# Fitting a minibinder to an HK97-gp10 family protein

An exposed strand flanked by helices poses a mixed chemical problem. A binder has to satisfy backbone hydrogen bonds, cover hydrophobic side chains and accommodate the charges around them. The target here presents such a site: it is a putative phage morphogenesis protein of the HK97-gp10 family, from Bacillota. All structures and binding effects below come from computed complexes, not from measurements.

Target sequence: MGLNVDFSKLNNKISKLANKANQKNIDKALDKGDIVLKRAMRNEVPKDTGELKRSIGEINRKGKGTKRTSTVGINSDDREVIERGYYQEHGTKRISGKKWMKRASKNSKDKVLEVMAKSLKEDMKDS

Starting minibinder, 65 residues: QFFVDITLDVAANAPNAGPRPPIAIRFYSRPPGAEDEEPKLDTSEAEIAEDALDFRRFFRARVAQ

The predicted pose of the binder on its target:
């Protein structure tokens, strides 16, 4: 019984379980941060048609284990929506940009950090 | 193309890691006229959470399990 224990395989199973648990908690925290950031972007996006505002969301999430990145912005296949958002951010040759997404990220950063840190702190308490 | 990245890094290598934030919010944008270039980081957006010590405790607990 004891001699059949493969410590290498047991350590691999433990590492996989710990890695999966970290990713779940990380993703939960990222979800909460994304909610704050998306709300801030929707509040700062210039008044326009609702299409640009409705298109604000998570574009992609990448990474594994203990490091994950959520990308938030204009999630749309409509080039006119994307271009309108871009030019409202950076402006054109004749019109200064409004920098709405940069301002949203700057204004929401403290709240994003707060909700994500709180989420992870609660998860560590329960584990 | 422009977006905001939120990165959560619970620092798998925290004992020997250089300075980096456990939570970072980074604004990336491609300036006008640089259509073929990748978006560039606006360095003014990076932040470190006050609870960074809790991240290191969180990471250590997960590795020990």
């Amino acid at each position: 019984m004891g001699l059949n224990v493969d410590f290498s395989k047991l350590n691999n199973k433990i590492s996989k379980l710990a890695n999966k648990a970290n990713q779940k908690n990380i993703d939960k925290a990222l979800d909460k941060g994304d909610i704050v950031l998306k709300r801030a972007m929707r509040n700062e996006v210039p008044k326009d048609t609702g299409e640009l505002k409705r298109s604000i969301g998570e574009i992609n999430r990448k990474g594994k284990g203990t490091k994950r990145t959520s990308t938030v912005g204009i999630n749309s296949d409509d080039r006119e929506v994307i271009e309108r958002g871009y030019y409202q951010e950076h402006g054109t040759k004749r019109i200064s940009g409004k920098k709405w997404m940069k301002r949203a990220s700057k204004n929401s950063k403290d709240k994003v950090l707060e909700v994500m840190a709180k989420s992870l702190k609660e998860d560590m308490k329960d584990s | 193309q422009f977006f905001v990245d939120i990165t959560l890094d619970v620092a798998a290598n925290a004992p020997n890691a250089g300075p980096r934030p456990p939570i970072a919010i980074r604004f990336y944008s491609r300036p006008p006229g640089a259509e073929d270039e990748e978006p560039k980081l606006d360095t003014s957006e990076a932040e470190i959470a006050e609870d960074a010590l809790d991240f290191r405790r969180f990471f250590r607990a997960r590795v020990a399990q």

Each variant is built on the baseline, the best design so far, and replaces it only if it ranks higher.

## The first strand and the loop beyond the second

Once I6N and S29E are introduced, the binder is predicted to become far weaker, and the baseline stands. Binder Ile6 normally lies among target Leu30, Leu37, Val112 and Met116, while binder Ser29 hydrogen-bonds to target His90. The variant cannot be placed reliably, so its contacts are unknown. Burying a polar amide among hydrophobic groups is a plausible cost, but either mutation could be responsible.

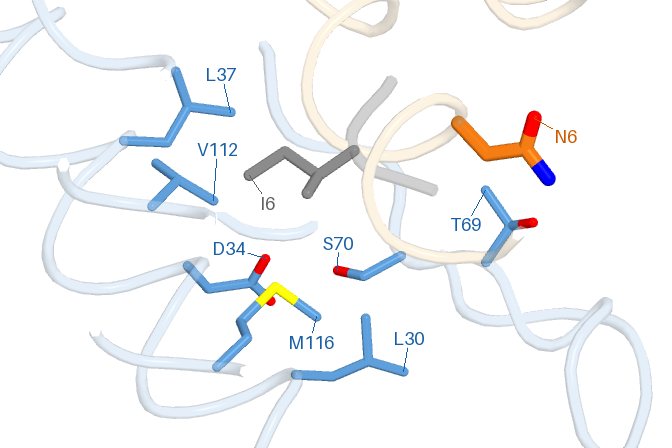
I6N near target Leu30, Leu37, Val112 and Met116, with the old side chain gray, the new one orange and target residues blue. In every panel, a dashed line is a polar contact in that particular model; some don't hold up in repeat predictions, and the text doesn't count them.

With D42Y, predicted affinity falls sharply, and the mutation is dropped. Binder Asp42 forms a salt bridge from its loop to target Lys102, whereas the tyrosine variant yields no trustworthy complex. This position may suit an acidic side chain better than a bulky, neutral ring.

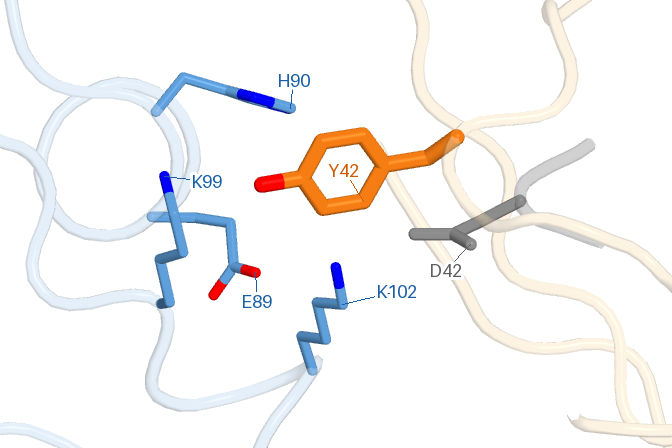
D42Y with target Glu89, His90, Lys99 and Lys102.

Compared with the baseline, the binder carrying F2L shows essentially no change in predicted affinity, so Phe2 stays. On the binder's first strand, leucine keeps the ring's contacts with target Ile74, Tyr86, Glu89, Trp100 and Met101, but not Gly85 or His90. A smaller hydrophobic group apparently fills enough of this pocket.

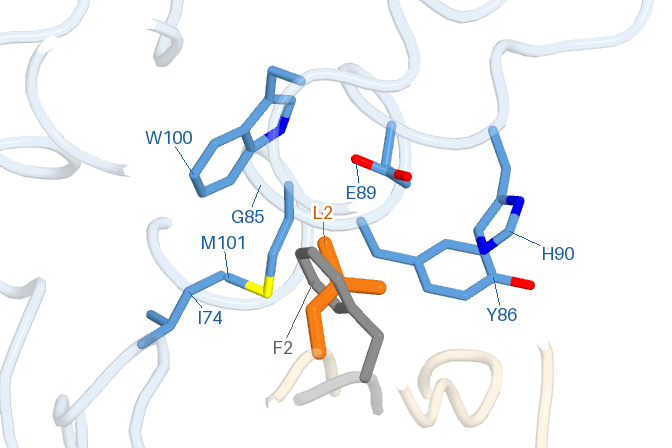
F2L among target Ile74, Tyr86, Glu89, Trp100 and Met101.

## The binder's helix

The model's verdict on D54L is improved binding, and this variant becomes the baseline. Binder Asp54 has no steady partner, while leucine rests against target Asp110 and Leu113. The likely benefit is added packing together with the removal of a negative charge near a target carboxylate.

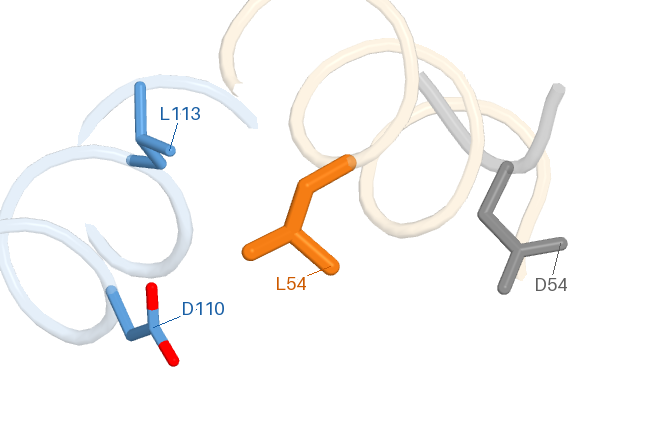
D54L beside target Asp110 and Leu113, with the old binder laid onto the new pose.

Once A64K is introduced, modelled binding becomes neither tighter nor weaker, and alanine is retained. At the end of the binder's helix, Ala64 only grazes target Lys118, and lysine finds no lasting contact. A charge without a partner probably has little to offer.

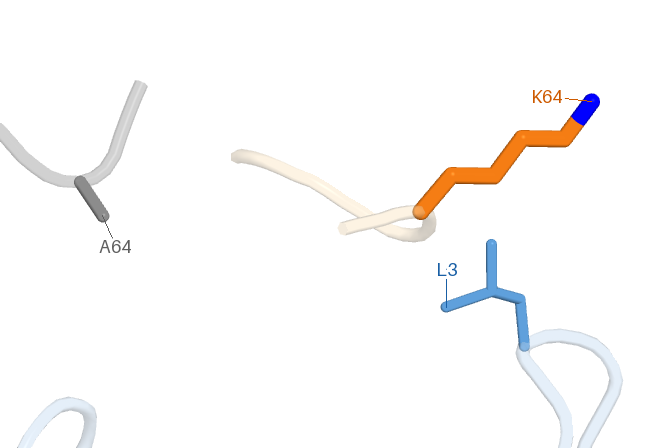
A64K and target Leu3, with the old binder laid onto the new pose.

## The pocket at target Trp100 and its rim

With F2W, affinity is expected to stay put, and the baseline is unchanged. Binder Trp2 adds contact with target Gly73 and a hydrogen bond to the backbone of target Gly85, but gives up phenylalanine's contact with target Glu89. A new hydrogen bond need not be a net gain, since its partners must first shed water.

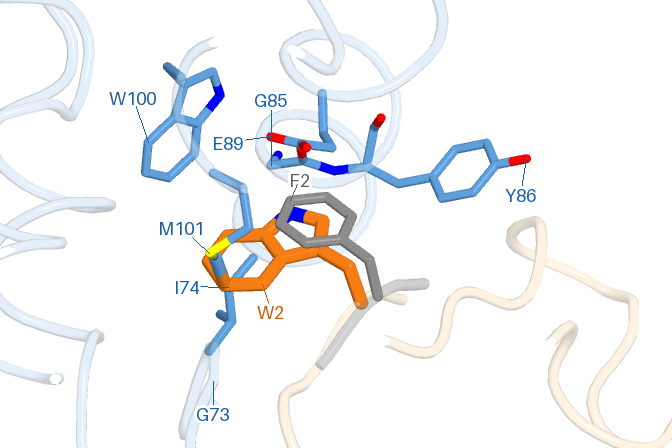
F2W among target Gly73, Ile74, Gly85, Tyr86 and Trp100.

Relative to the baseline, the binder carrying D42E shows a gain in predicted affinity, and the mutation is carried forward. Both acids form a salt bridge with target Lys102. Elsewhere, binder Val4 now meets target Met101, binder Leu8 reaches target Leu120, and binder Ser29 hydrogen-bonds to target His90. The longer side chain may let this particular design settle differently, though the bridge itself does not explain the gain.

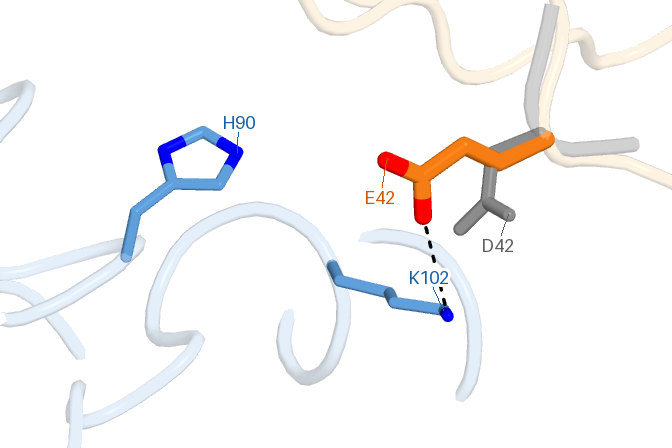
D42E with target His90 and Lys102.

## The helix face and the surroundings of target Tyr86

For P32H with F55V, the model reports impaired binding, so neither is kept. Binder loop residue 32 only brushes target Tyr86, as either proline or histidine. In the binder's helix, Phe55 covers target Met116 and Ala117, whereas valine reaches only target Leu113. Lost hydrophobic coverage is a reasonable suspect, but the paired mutations prevent a firm assignment.

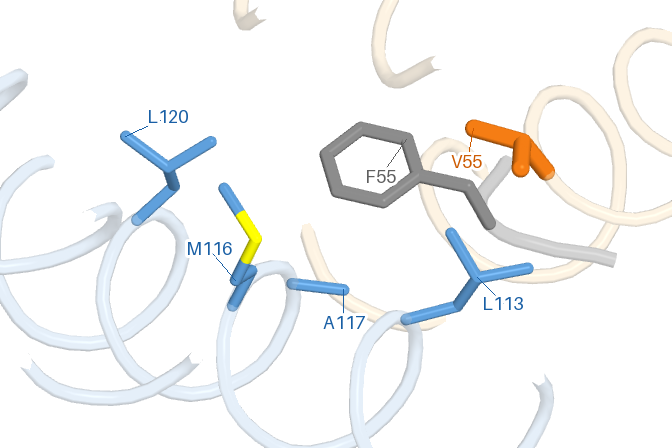
F55V near target Leu113, Met116, Ala117 and Leu120.

Once F2L and F58L are introduced together, the design becomes a tighter binder in the prediction, and both enter the baseline. Binder Leu2 and Gln1 gain hydrogen bonds to the backbone of target Ile74. Binder Leu58 keeps phenylalanine's contacts with target Leu113 and Glu114 and adds a backbone hydrogen bond to target Lys121, while binder Glu42 loses its salt bridge. F2L alone is neutral on the starting design, which points to F58L or the combination, but F58L is not tested separately.

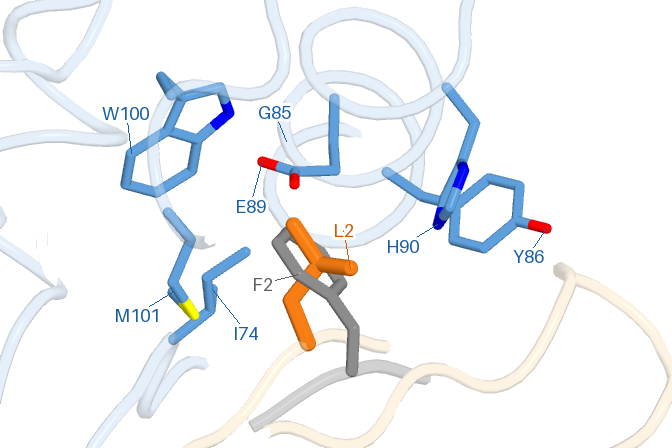
F2L with target Ile74, Gly85, Tyr86, Trp100 and Met101.

## The second strand and the lysine-bearing borders

With F27Y, computed affinity holds steady, and Phe27 remains. Either ring on the binder's second strand lies against target Glu89, Met101 and Lys102. Tyrosine adds a hydrogen bond to that glutamate, which perhaps only repays the cost of displacing water.

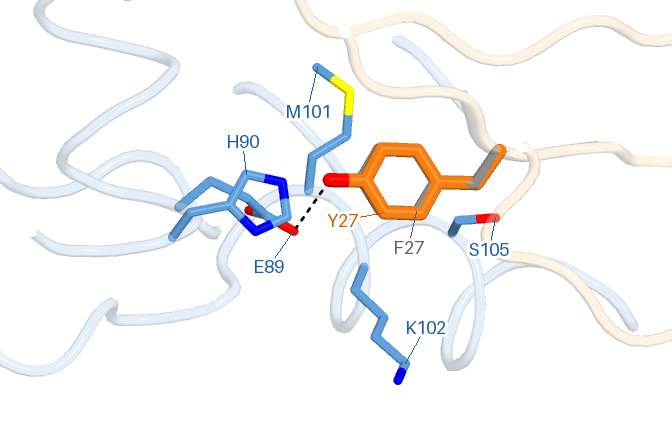
F27Y beside target Glu89, Met101 and Lys102.

Against the baseline, the binder carrying R62L shows higher predicted affinity and takes its place. Arg62 of the binder's helix holds a positive charge close to target Lys121. Leucine instead nestles against target Ala117, Lys118 and Lys121, and binder Pro15 gains contacts with target Asn11, Ile14 and Ser15. The mutation probably relieves repulsion while exploiting the hydrocarbon stems of the lysines.

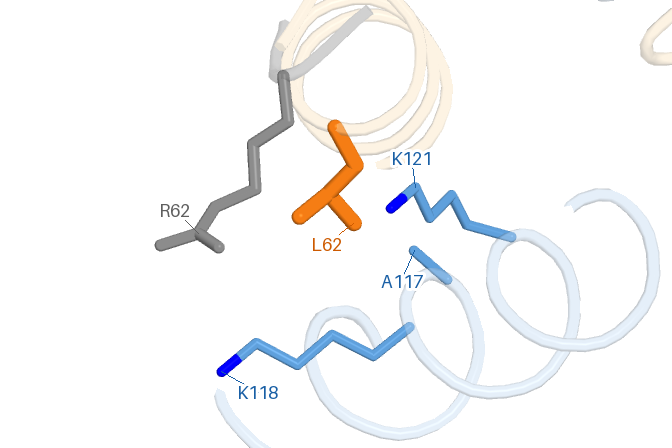
R62L with target Ala117, Lys118 and Lys121, the old binder laid onto the new pose.

The model's result for E42D is unaltered binding, so Glu42 stays. The binder's loop trades glutamate's hydrogen bond to target His90 for aspartate's salt bridge with target Lys102. Glutamate's earlier advantage thus seems to depend on the rest of the design, a reason to recheck mutations as the baseline changes.

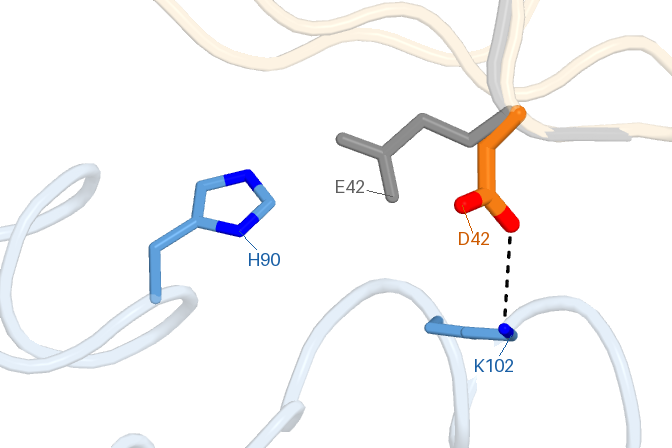
E42D with target His90 and Lys102.

## The helix centre and the binder's periphery

Once F55L is introduced, predicted binding becomes much weaker, and the baseline keeps phenylalanine. Binder Phe55 spans target Leu113, Met116 and Ala117, while leucine retains only the first of these. Binder Val10 and Pro15 also lose contacts. This single mutation suggests that hydrophobicity alone is insufficient here, and that the ring's reach and shape matter.

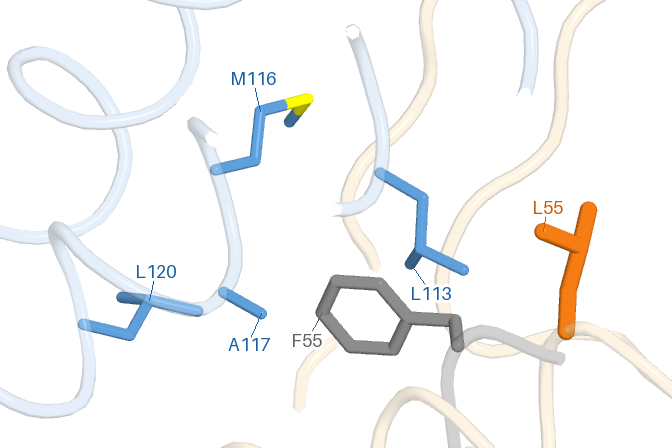
F55L near target Leu113, Met116, Ala117 and Leu120.

With Q1Y, affinity is expected to decrease, and the mutation is set aside. Both residues touch target Ile82 from the tip of the binder's first strand, but only glutamine hydrogen-bonds to the backbone of target Ile74. Losing that bond may loosen the end of the strand.

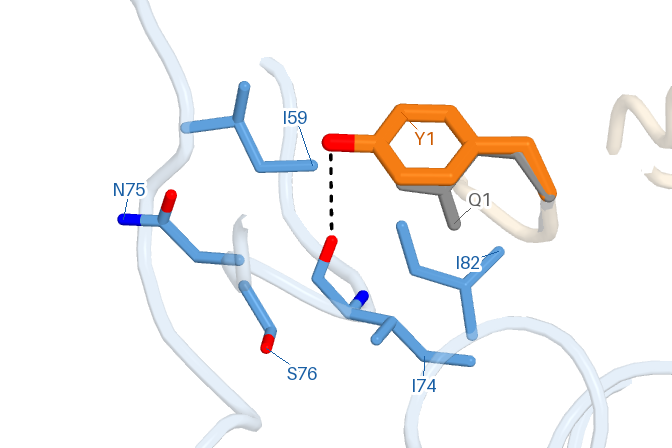
Q1Y among target Ile59, Ile74, Asn75, Ser76 and Ile82.

Compared with the baseline, the binder carrying L54H shows about the same computed affinity, so Leu54 is retained. Histidine preserves the helix's contacts with target Asp110 and Leu113 and hydrogen-bonds to the aspartate, while binder Pro15 and Asp51 lose some packing. The position apparently accepts a polar residue that fits and is not acidic.

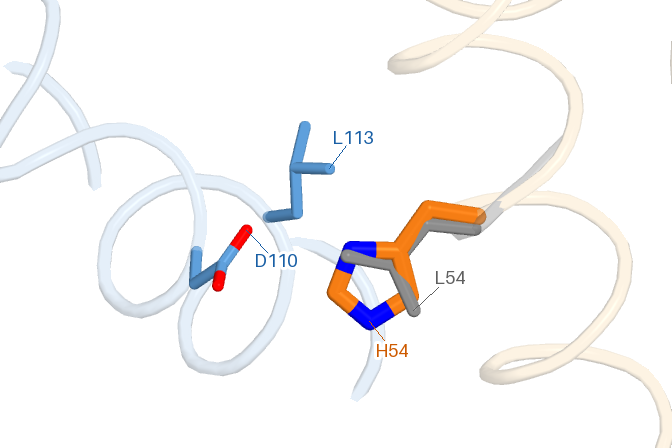
L54H beside target Asp110 and Leu113.

For E35Q, the model returns unchanged binding, and the baseline stands. Binder Glu35 sits in a loop without a stable target contact, and glutamine merely skims target Arg79. The position is probably too peripheral for its charge to matter much.

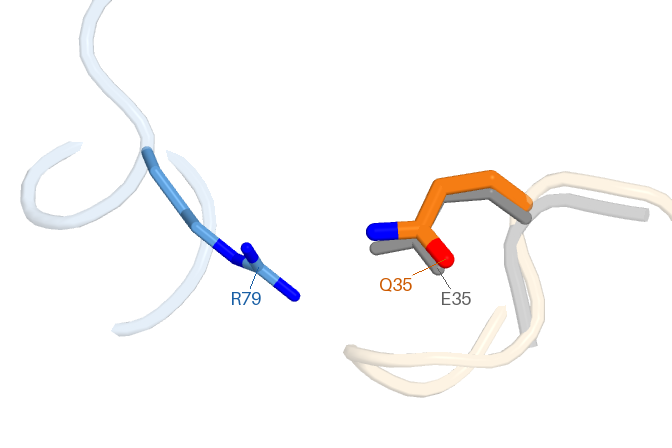
E35Q near target Arg79.

## The interface as a whole

The best design carries F2L, D42E, D54L, F58L and R62L. It ranks far above the start in predicted binding, and its interface is modelled with confidence.

Final sequence: QLFVDITLDVAANAPNAGPRPPIAIRFYSRPPGAEDEEPKLETSEAEIAEDALLFRRLFRALVAQ

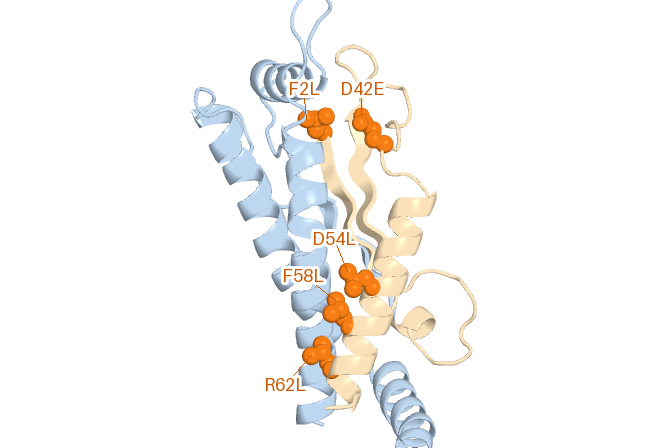
The whole final complex, with the target pale blue, the binder pale orange and side chains that differ from the start as orange spheres.

The predictions favor a binder whose first strand pairs with the target's backbone along Arg68, Ser70, Val72 and Ile74, setting binder Val4, Ile6 and Leu8 against hydrophobic surface. Binder position 1 prefers hydrogen-bonding glutamine to tyrosine, while position 2 accepts leucine, phenylalanine or tryptophan. Either phenylalanine or tyrosine serves at binder position 27, and either acid at position 42.

On the binder's helix, the models favor the aromatic ring of Phe55, leucine or histidine at 54, and leucine at 62, with Leu58 fitting well in the company of Leu2. They argue against like charges beside target Asp110 or Lys121, a smaller aliphatic residue at binder position 55, tyrosine at 42, and the polar pair of I6N and S29E. Extra side-chain hydrogen bonds at binder positions 2, 27 and 54, and charge changes at outlying positions 35 and 64, bring no clear predicted benefit.